Antibody variants against a Lapidilactobacillus NUDIX hydrolase

The target is a NUDIX hydrolase from Lapidilactobacillus, possibly one domain of it. The site centers on its strand and loop from T128 to K136, with L52, D53 and H56 nearby. The binder is an antibody Fv, numbered sequentially along each chain. All structures and outcomes come from a computer model's assessment of the interface, not from measurement.

Target: MNDFKETVVNDELIYQGHILDVHQQTVTLPNGKSAYRDIIKHHGAVAVLALLDQDHAFFVRQWRAPLNHETVEIPAGKIDPNETDPLAVAKRELNEEIGYAADSWRLLSRFYSSPGFATEKMHLYLATDLHELPQKRSLDPDEFLEVKVLTLKQIQTLLQQSDFIDAKTLLAVKYWEQLSDKEDQHEA

Starting design: VH: QVQLVQSGGEVKKPGASVKVSCKASGYTQNILFSSWVRQAPGQGLEWMGWIIINYENPKYAQKVQGRVSMTIDTHTSTANMELRSLRSDDTAVYYCAKRVYDPDSGTPGPGLNVWGQGTTVTVSS VL: DVVMTQSPLSLPVTLGQPASISCRSSQSLPYRNSSNRLSWFQQRPGQSPRRLIYKASNRASGVPDRFSGSGSGTDFTLKISRVEAEDVGVYYCMQYLQLQYTFGGGTKVEIK

Here is the predicted structure of the unmutated complex.
């Protein structure tokens, strides 16, 4: 079997939500049989590893309704349907959640968070050369968060001890570890 | 436009303490970060420390470790630095400085781009 | 800590002539060709320091174009193409790779 493609023969919108749509598709499998696919359509999101210096980064503490629990995460936000520039969204989210701007931006990774059922694509950025904004944009009325500054060691300890670790934060910390290892290396 | 205005100069005896204040204007949010730098007469600039709100471990230069405390009062938009057990070699001009983006100028502000006017502390017997 | 070394410590110059100030860091600023985390400051007599250059080569707003910065890694230079009387003062380099900012020893620019 050289082609794994499934052919969509029906696509029904089941629920149109505020930030996502739920579809049910009927597909024809490569063997000719039918199957259902539950699909969450989402416009994607951005996340920012924002380094104050090589050993200090911004995090946010907030409530996550699907988990019914608090998390500590890197700053992040959704991409609205009419937004075509993830970097501009990342800059806006850093401003709104943290009250900081950055002079240097680098894309670390793009990835799908749950490709088995969702189209959410994450754009993870590194932001450096941070400086404080004296006028902060307001959060949305339903957003409540606490800004935290943590060292690499502090977040590593938290990741080892918590059951409520989000994937983008874990990935960002692994990138941060990699950046720190390179700075310790001897190179001529 | 962010401006930093410091408290007036002081004359102190060895063993006393001094508190230098630095009031920021042009902020609509809490001050999150402050850095302090001093300059002895005829000498260069010497970093003293920094403080970030919501990070419990302020960082101080070794030469003043154990004698200095830095705080931020968000209600008054004021950063404070206290230096205790003063010695004659603490005679210096003390500056507060910040890394602040200035949207009116459009210039990014990495490094210490906004400085207070300085506070002269004289320690003499 | 990152150690910053400036030379010369004193720089007498003739009006209208060029001036050049060197700064060396004990660590690369930044690592592996990313943005250089170095600023240059001017301190005129009796005044607070004023930022001239950031990212090693970017002129701050309102700074005359006779000031230029260059260099990368560990070696940096501030140049004044034609020194004017108002340029008298002490010039400092500073690294901001770490929040524990460190300064060069300063270069006093004087008119001969």

1. Heavy G109, in CDR-H3, only grazes the target's H131. What does G109M do? The variant ranks worse. The model cannot place it reliably, so its contacts are unknown; a long side chain may not fit where glycine does.

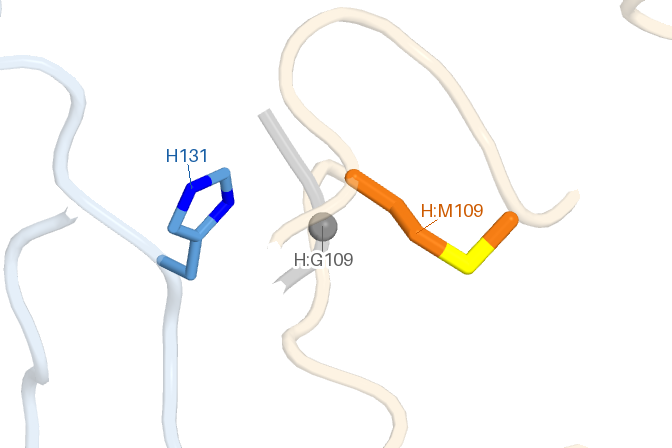
Heavy G109M beside target H131, with old side chains gray, new ones orange and target residues blue. Throughout, dashed lines are the polar contacts of just the one model drawn; the text follows the consensus of the predictions, so the two can differ.

2. In CDR-L1, light Y31 packs against target E183, and light R32 sits near the like-charged target K182. How does Y31F/R32V fare? It is superior by the score and becomes the running best. F31 adds target L51 and Q54, while V32 meets L126, T128 and L179. Light N33 gains hydrogen bonds to target S104 and T128, though others lapse. Relieving repulsion and covering leucines probably help, but neither swap is tested alone.

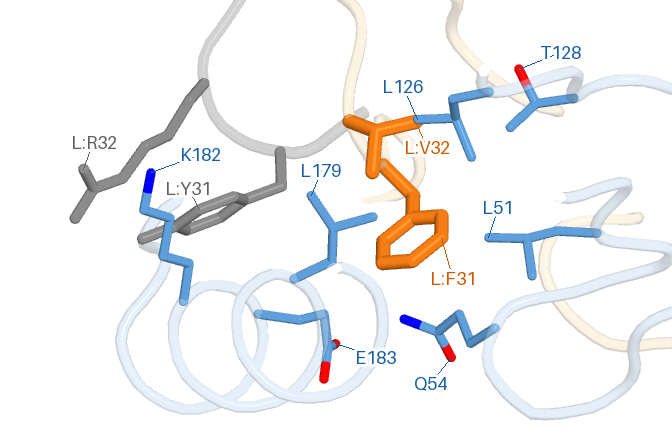
Light Y31F/R32V with target L51, Q54, L126, T128, L179, K182 and E183.

3. Light L97, in CDR-L3, rests on target Q54. What follows from L97E? The predicted effect is negative. Glutamate only brushes target D53 and Q54, and light N33 loses its S104 bond. An acid beside D53 plausibly adds repulsion while sacrificing packing.

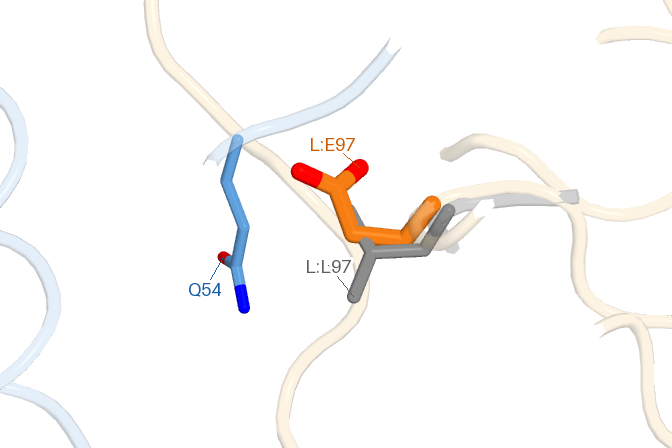
Light L97E beside target Q54.

4. Heavy Q29 bonds backbone to backbone with target P134, heavy Y55 engages target H56 and V149, and light F31 covers target L51, Q54 and E183. What about heavy Q29E/Y55H with light F31I? This ranks far worse. None of the new residues holds a steady contact, so the loss cannot be pinned on one.

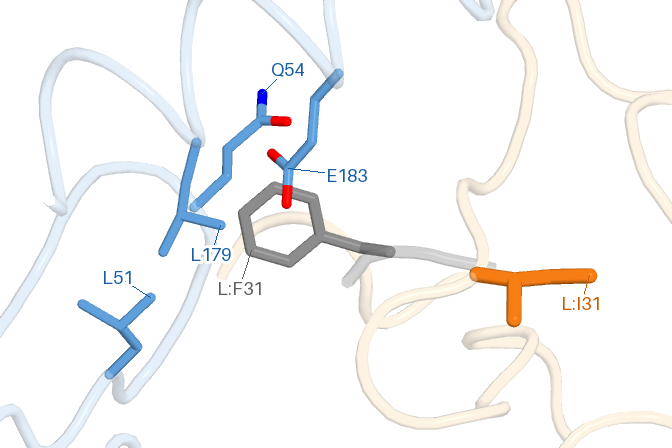
Light F31I with target L51, Q54, L179 and E183.

5. Light L99 packs against target D53 and H56, its backbone bonding to D53. How does L99F compare? It is predicted to diminish binding. Phenylalanine keeps D53 and trades H56 for L52. The contacts explain little, though the ring may be too bulky.

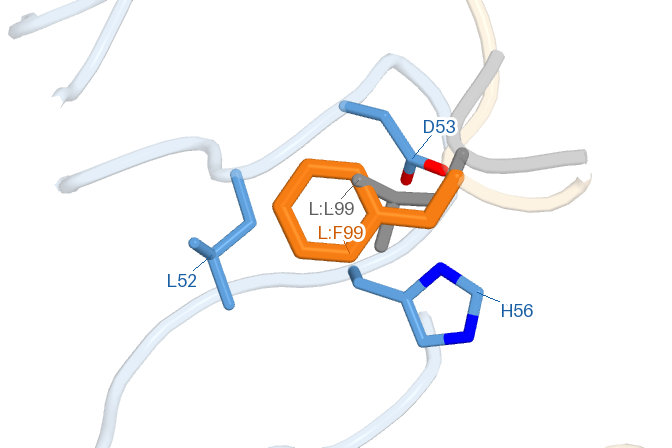
Light L99F with target L52, D53 and H56.

6. Heavy Y27, in CDR-H1, lies against target P134, and light S35 skims target D129. What comes of heavy Y27S with light S35T? The score is about level, and the running best stays. S27 loses steady contact while T35 still skims D129, suggesting that the ring is dispensable here.

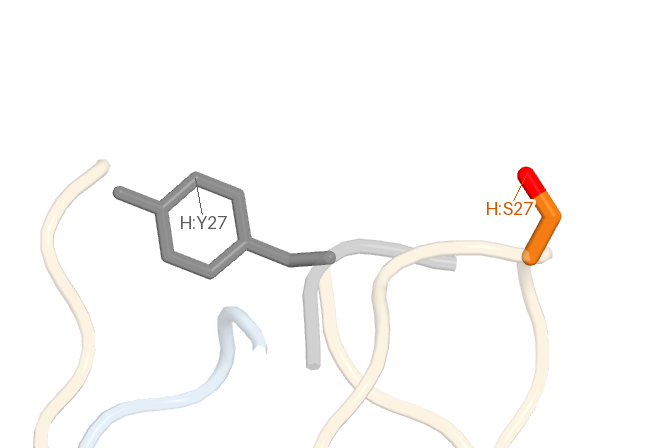
Heavy Y27S, with the old binder laid onto the new pose and no target residue close enough to draw.

7. Heavy I53, in CDR-H2, has no steady target contact. What does I53N bring? It is predicted to boost binding and is carried forward. Asparagine makes no steady contact either, but heavy Y27 regains a hydrogen bond to target E132, and heavy R99 bonds to the target's L52 backbone. The benefit seems indirect, perhaps through loop shape.

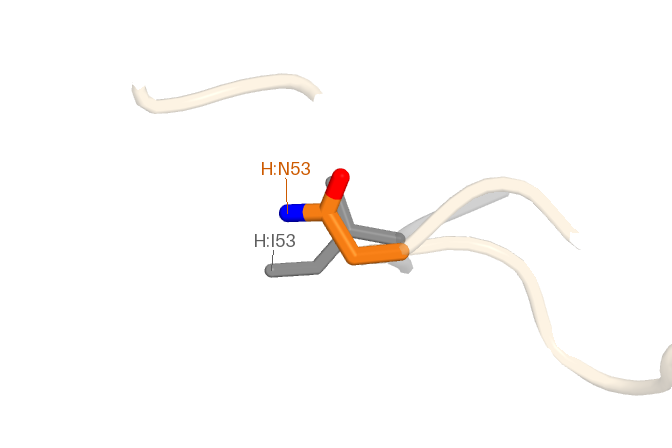
Heavy I53N, with no target residue close enough to draw.

8. Heavy K98 forms a salt bridge with target E132. How does K98R rank? About the same, so lysine stays. Arginine hardly reaches E132, while heavy P110 settles against target D129. Either the bridge adds little or the new packing offsets its loss.

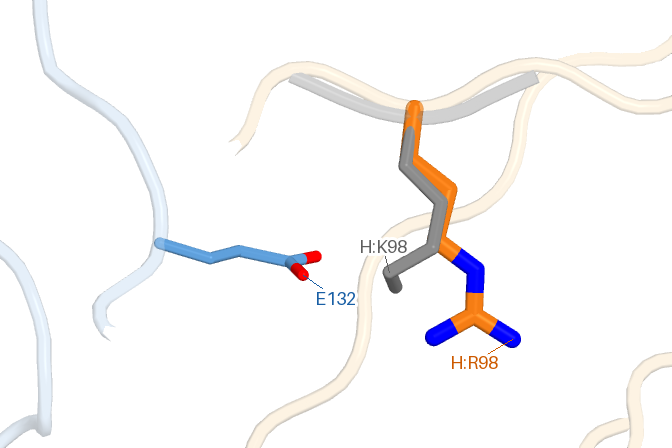
Heavy K98R beside target E132.

9. Heavy V100 packs against target P134, and light F31 against target L51, Q54 and E183. What happens with heavy V100N and light F31T? The variant is far inferior by the score and has no trustworthy pose. Both swaps make a nonpolar contact polar, and either could be responsible.

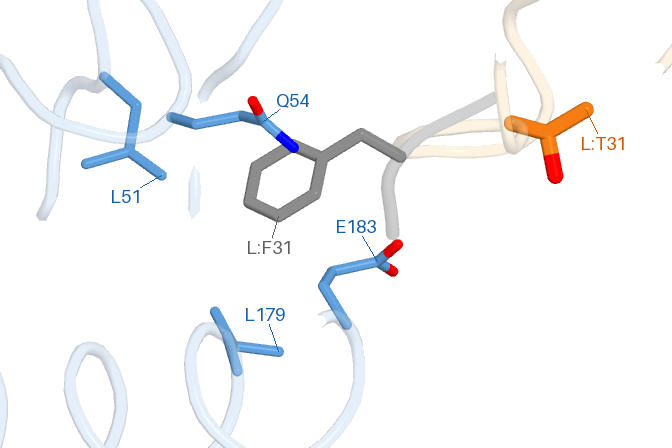
Light F31T laid onto the earlier design's pose, with target L51, Q54, L179 and E183.

10. Heavy Y27 hydrogen-bonds to target E132 and packs against it and P134; light S28 makes no steady contact. What of heavy Y27F with light S28R? The predicted effect is neutral, and neither is kept. F27 retains the packing without the bond, and R28 finds no partner. The hydroxyl appears to matter little.

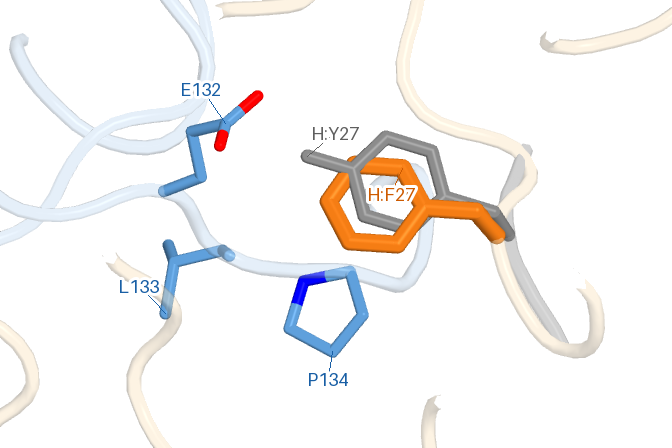
Heavy Y27F with target E132, L133 and P134.

11. Heavy Y27 still meets target E132 and P134, while heavy E56 has no steady partner. How does heavy Y27F/E56P do? It roughly ties the running best, which stays. F27 also reaches target L133, and P56 grazes V149. Again the tyrosine's hydrogen bond looks expendable.

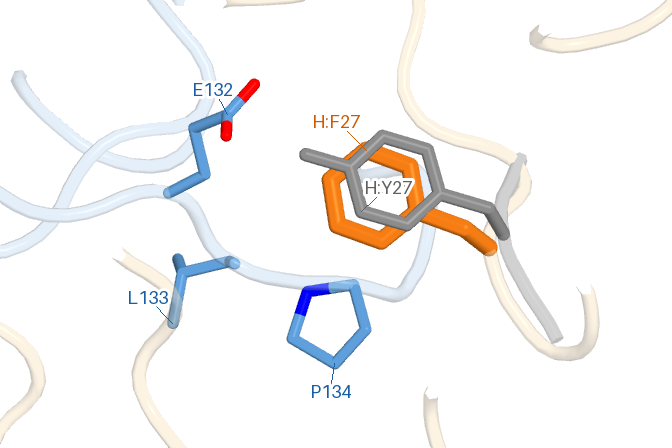
Heavy Y27F against target E132, L133 and P134.

12. Heavy G109 now bonds through its backbone to target H131. What is the effect of G109R? Predicted binding diminishes. The bond survives, so the contacts do not explain the drop. Taken with methionine, this suggests that the loop needs glycine's small size or flexibility.

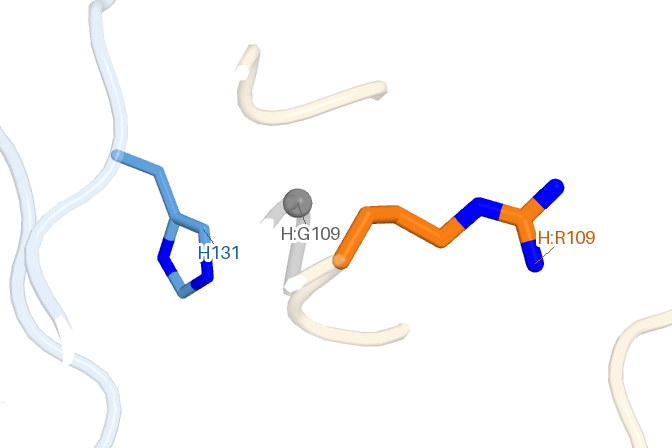
Heavy G109R beside target H131.

13. Heavy Q29 bonds to the target backbone at G99 and L133, heavy L32 grazes target E132, and light R37 forms a salt bridge with target D129. How does heavy Q29F/L32R with light R37Q fare? It ranks worse. R32 gains a bond to the target's I98 backbone and packs against Y100 and E132, but F29 only skims Q135, and Q37 holds D129 by a plain hydrogen bond. The lost polar interactions may outweigh the gains.

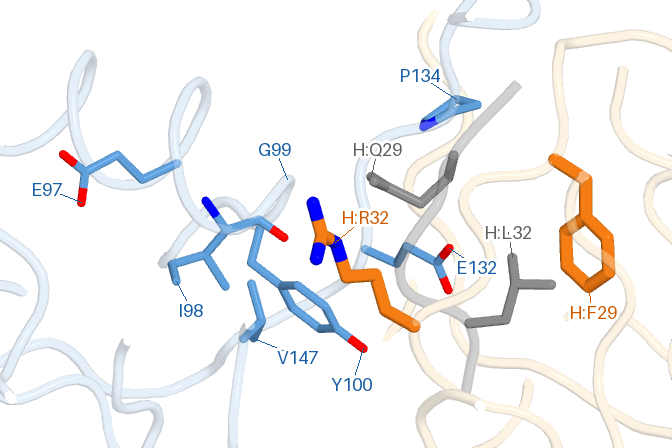
Heavy Q29F/L32R with target E97, I98, G99, Y100, E132, P134 and V147.

14. Light V32 packs against target L126 and L179 and bonds through its backbone to R106; light R37 pairs with target D129. What does light V32R/R37Y do? The predicted effect is strongly negative. R32 keeps only L179, and Y37 merely packs against D129. Putting charge on a nonpolar patch while removing a salt bridge probably hurts, though the shares are unknown.

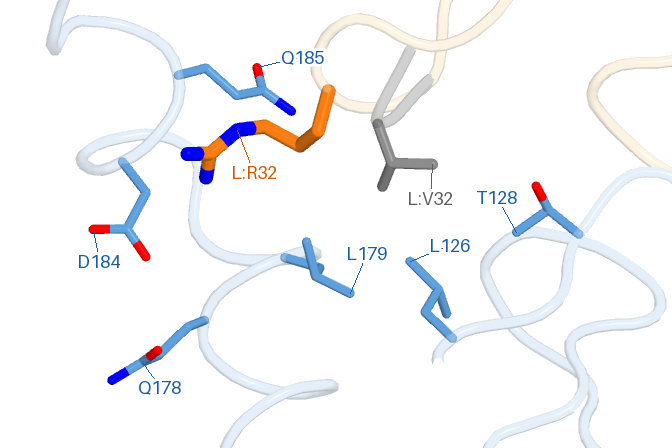
Light V32R with target L126, T128, Q178, L179, D184 and Q185.

15. Heavy Y101 covers target H131 and L133 and pairs backbones with E132. Light P30 grazes target E183, and light F31 covers L51, Q54 and E183. Where does heavy Y101I with light P30K/F31N rank? Far below the running best. I101 loses L133, K30 has no steady contact, and N31 only brushes target T128 and D129. Losing both aromatic rings is a likely cause.

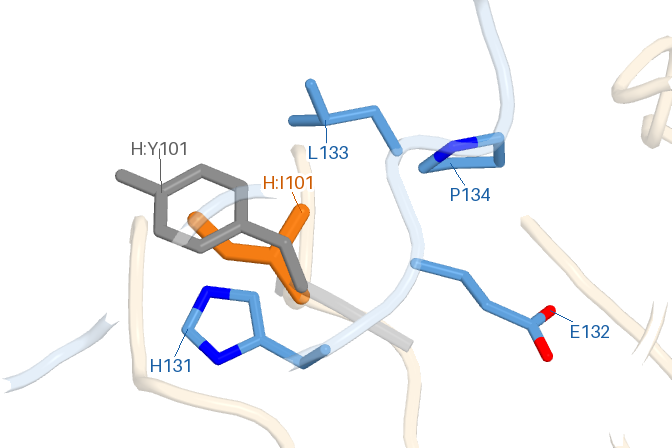
Heavy Y101I with target H131, E132, L133 and P134.

16. Light L99 touches target L52, D53 and H56. How does L99I compare? The score hardly moves, and leucine stays. Isoleucine keeps L52 and D53 but loses H56, as phenylalanine did, so that loss alone is unlikely to explain phenylalanine's penalty. Size fits both results better.

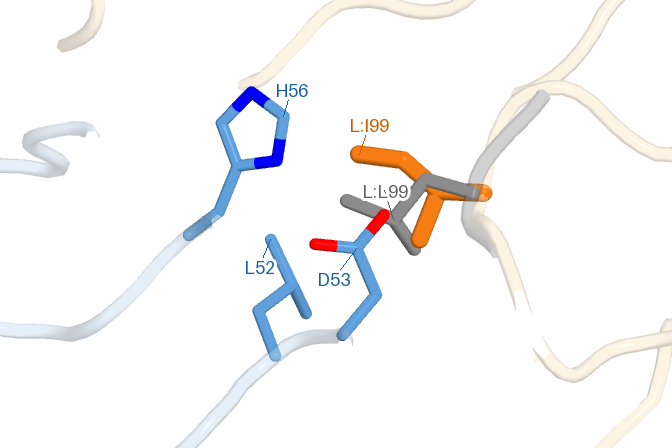
Light L99I with target L52, D53 and H56.

17. Heavy T28 pairs backbones with target P134, heavy I52 packs against target L52 and V149, and heavy P110 skims target D129 and H131. What does heavy T28N/I52F/P110Y yield? It ranks better and is kept. N28 adds packing on target Q135, and F52 trades L52 for F58. Y110 hydrogen-bonds to target D103 and packs against D103, D129 and H131, while light K55 loses its D103 salt bridge. Fuller packing may explain the gain, but no swap is isolated.

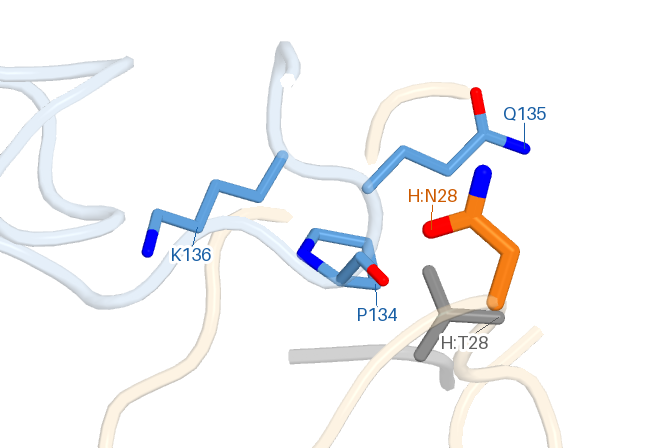
Heavy T28N with target P134, Q135 and K136.

The overall best carries light Y31F/R32V and heavy T28N/I52F/I53N/P110Y. It ranks far better than the start, with a confidently predicted interface.

Final design: VH: QVQLVQSGGEVKKPGASVKVSCKASGYNQNILFSSWVRQAPGQGLEWMGWIFNNYENPKYAQKVQGRVSMTIDTHTSTANMELRSLRSDDTAVYYCAKRVYDPDSGTPGYGLNVWGQGTTVTVSS VL: DVVMTQSPLSLPVTLGQPASISCRSSQSLPFVNSSNRLSWFQQRPGQSPRRLIYKASNRASGVPDRFSGSGSGTDFTLKISRVEAEDVGVYYCMQYLQLQYTFGGGTKVEIK

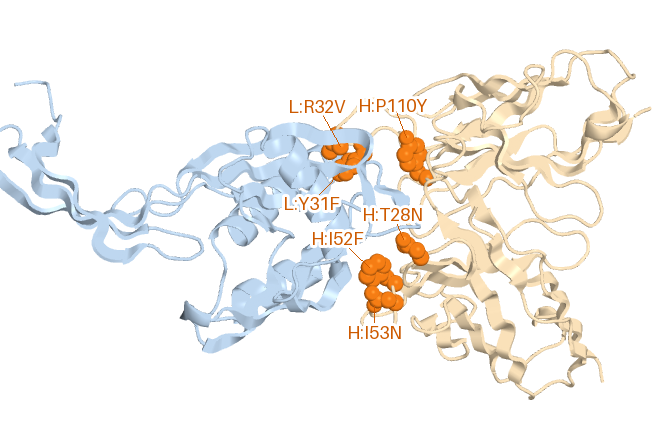
The final complex, with the target pale blue, the binder pale orange and side chains that differ from the start as orange spheres.

The predictions favor an interface built on backbone hydrogen bonds to target H131 through P134, made by heavy residues including N28, R99, Y101 and G109. Around them, they favor nonpolar cover for target P134 from heavy V100, and rings at heavy 101 and 110 against target H131 and at heavy 52 against target F58 and V149. In the light chain, they favor phenylalanine at 31 and valine at 32 over the target's leucines, arginine at 37 facing target D129, and leucine-sized side chains at 97 and 99. Much of this rests on combined swaps, and heavy 27 appears tolerant.

They disfavor long side chains at heavy 109, an acid at light 97 and phenylalanine at light 99. With less certainty, they also argue against arginine at light 32, replacing heavy Q29 or light R37, and giving up the ring at light 31.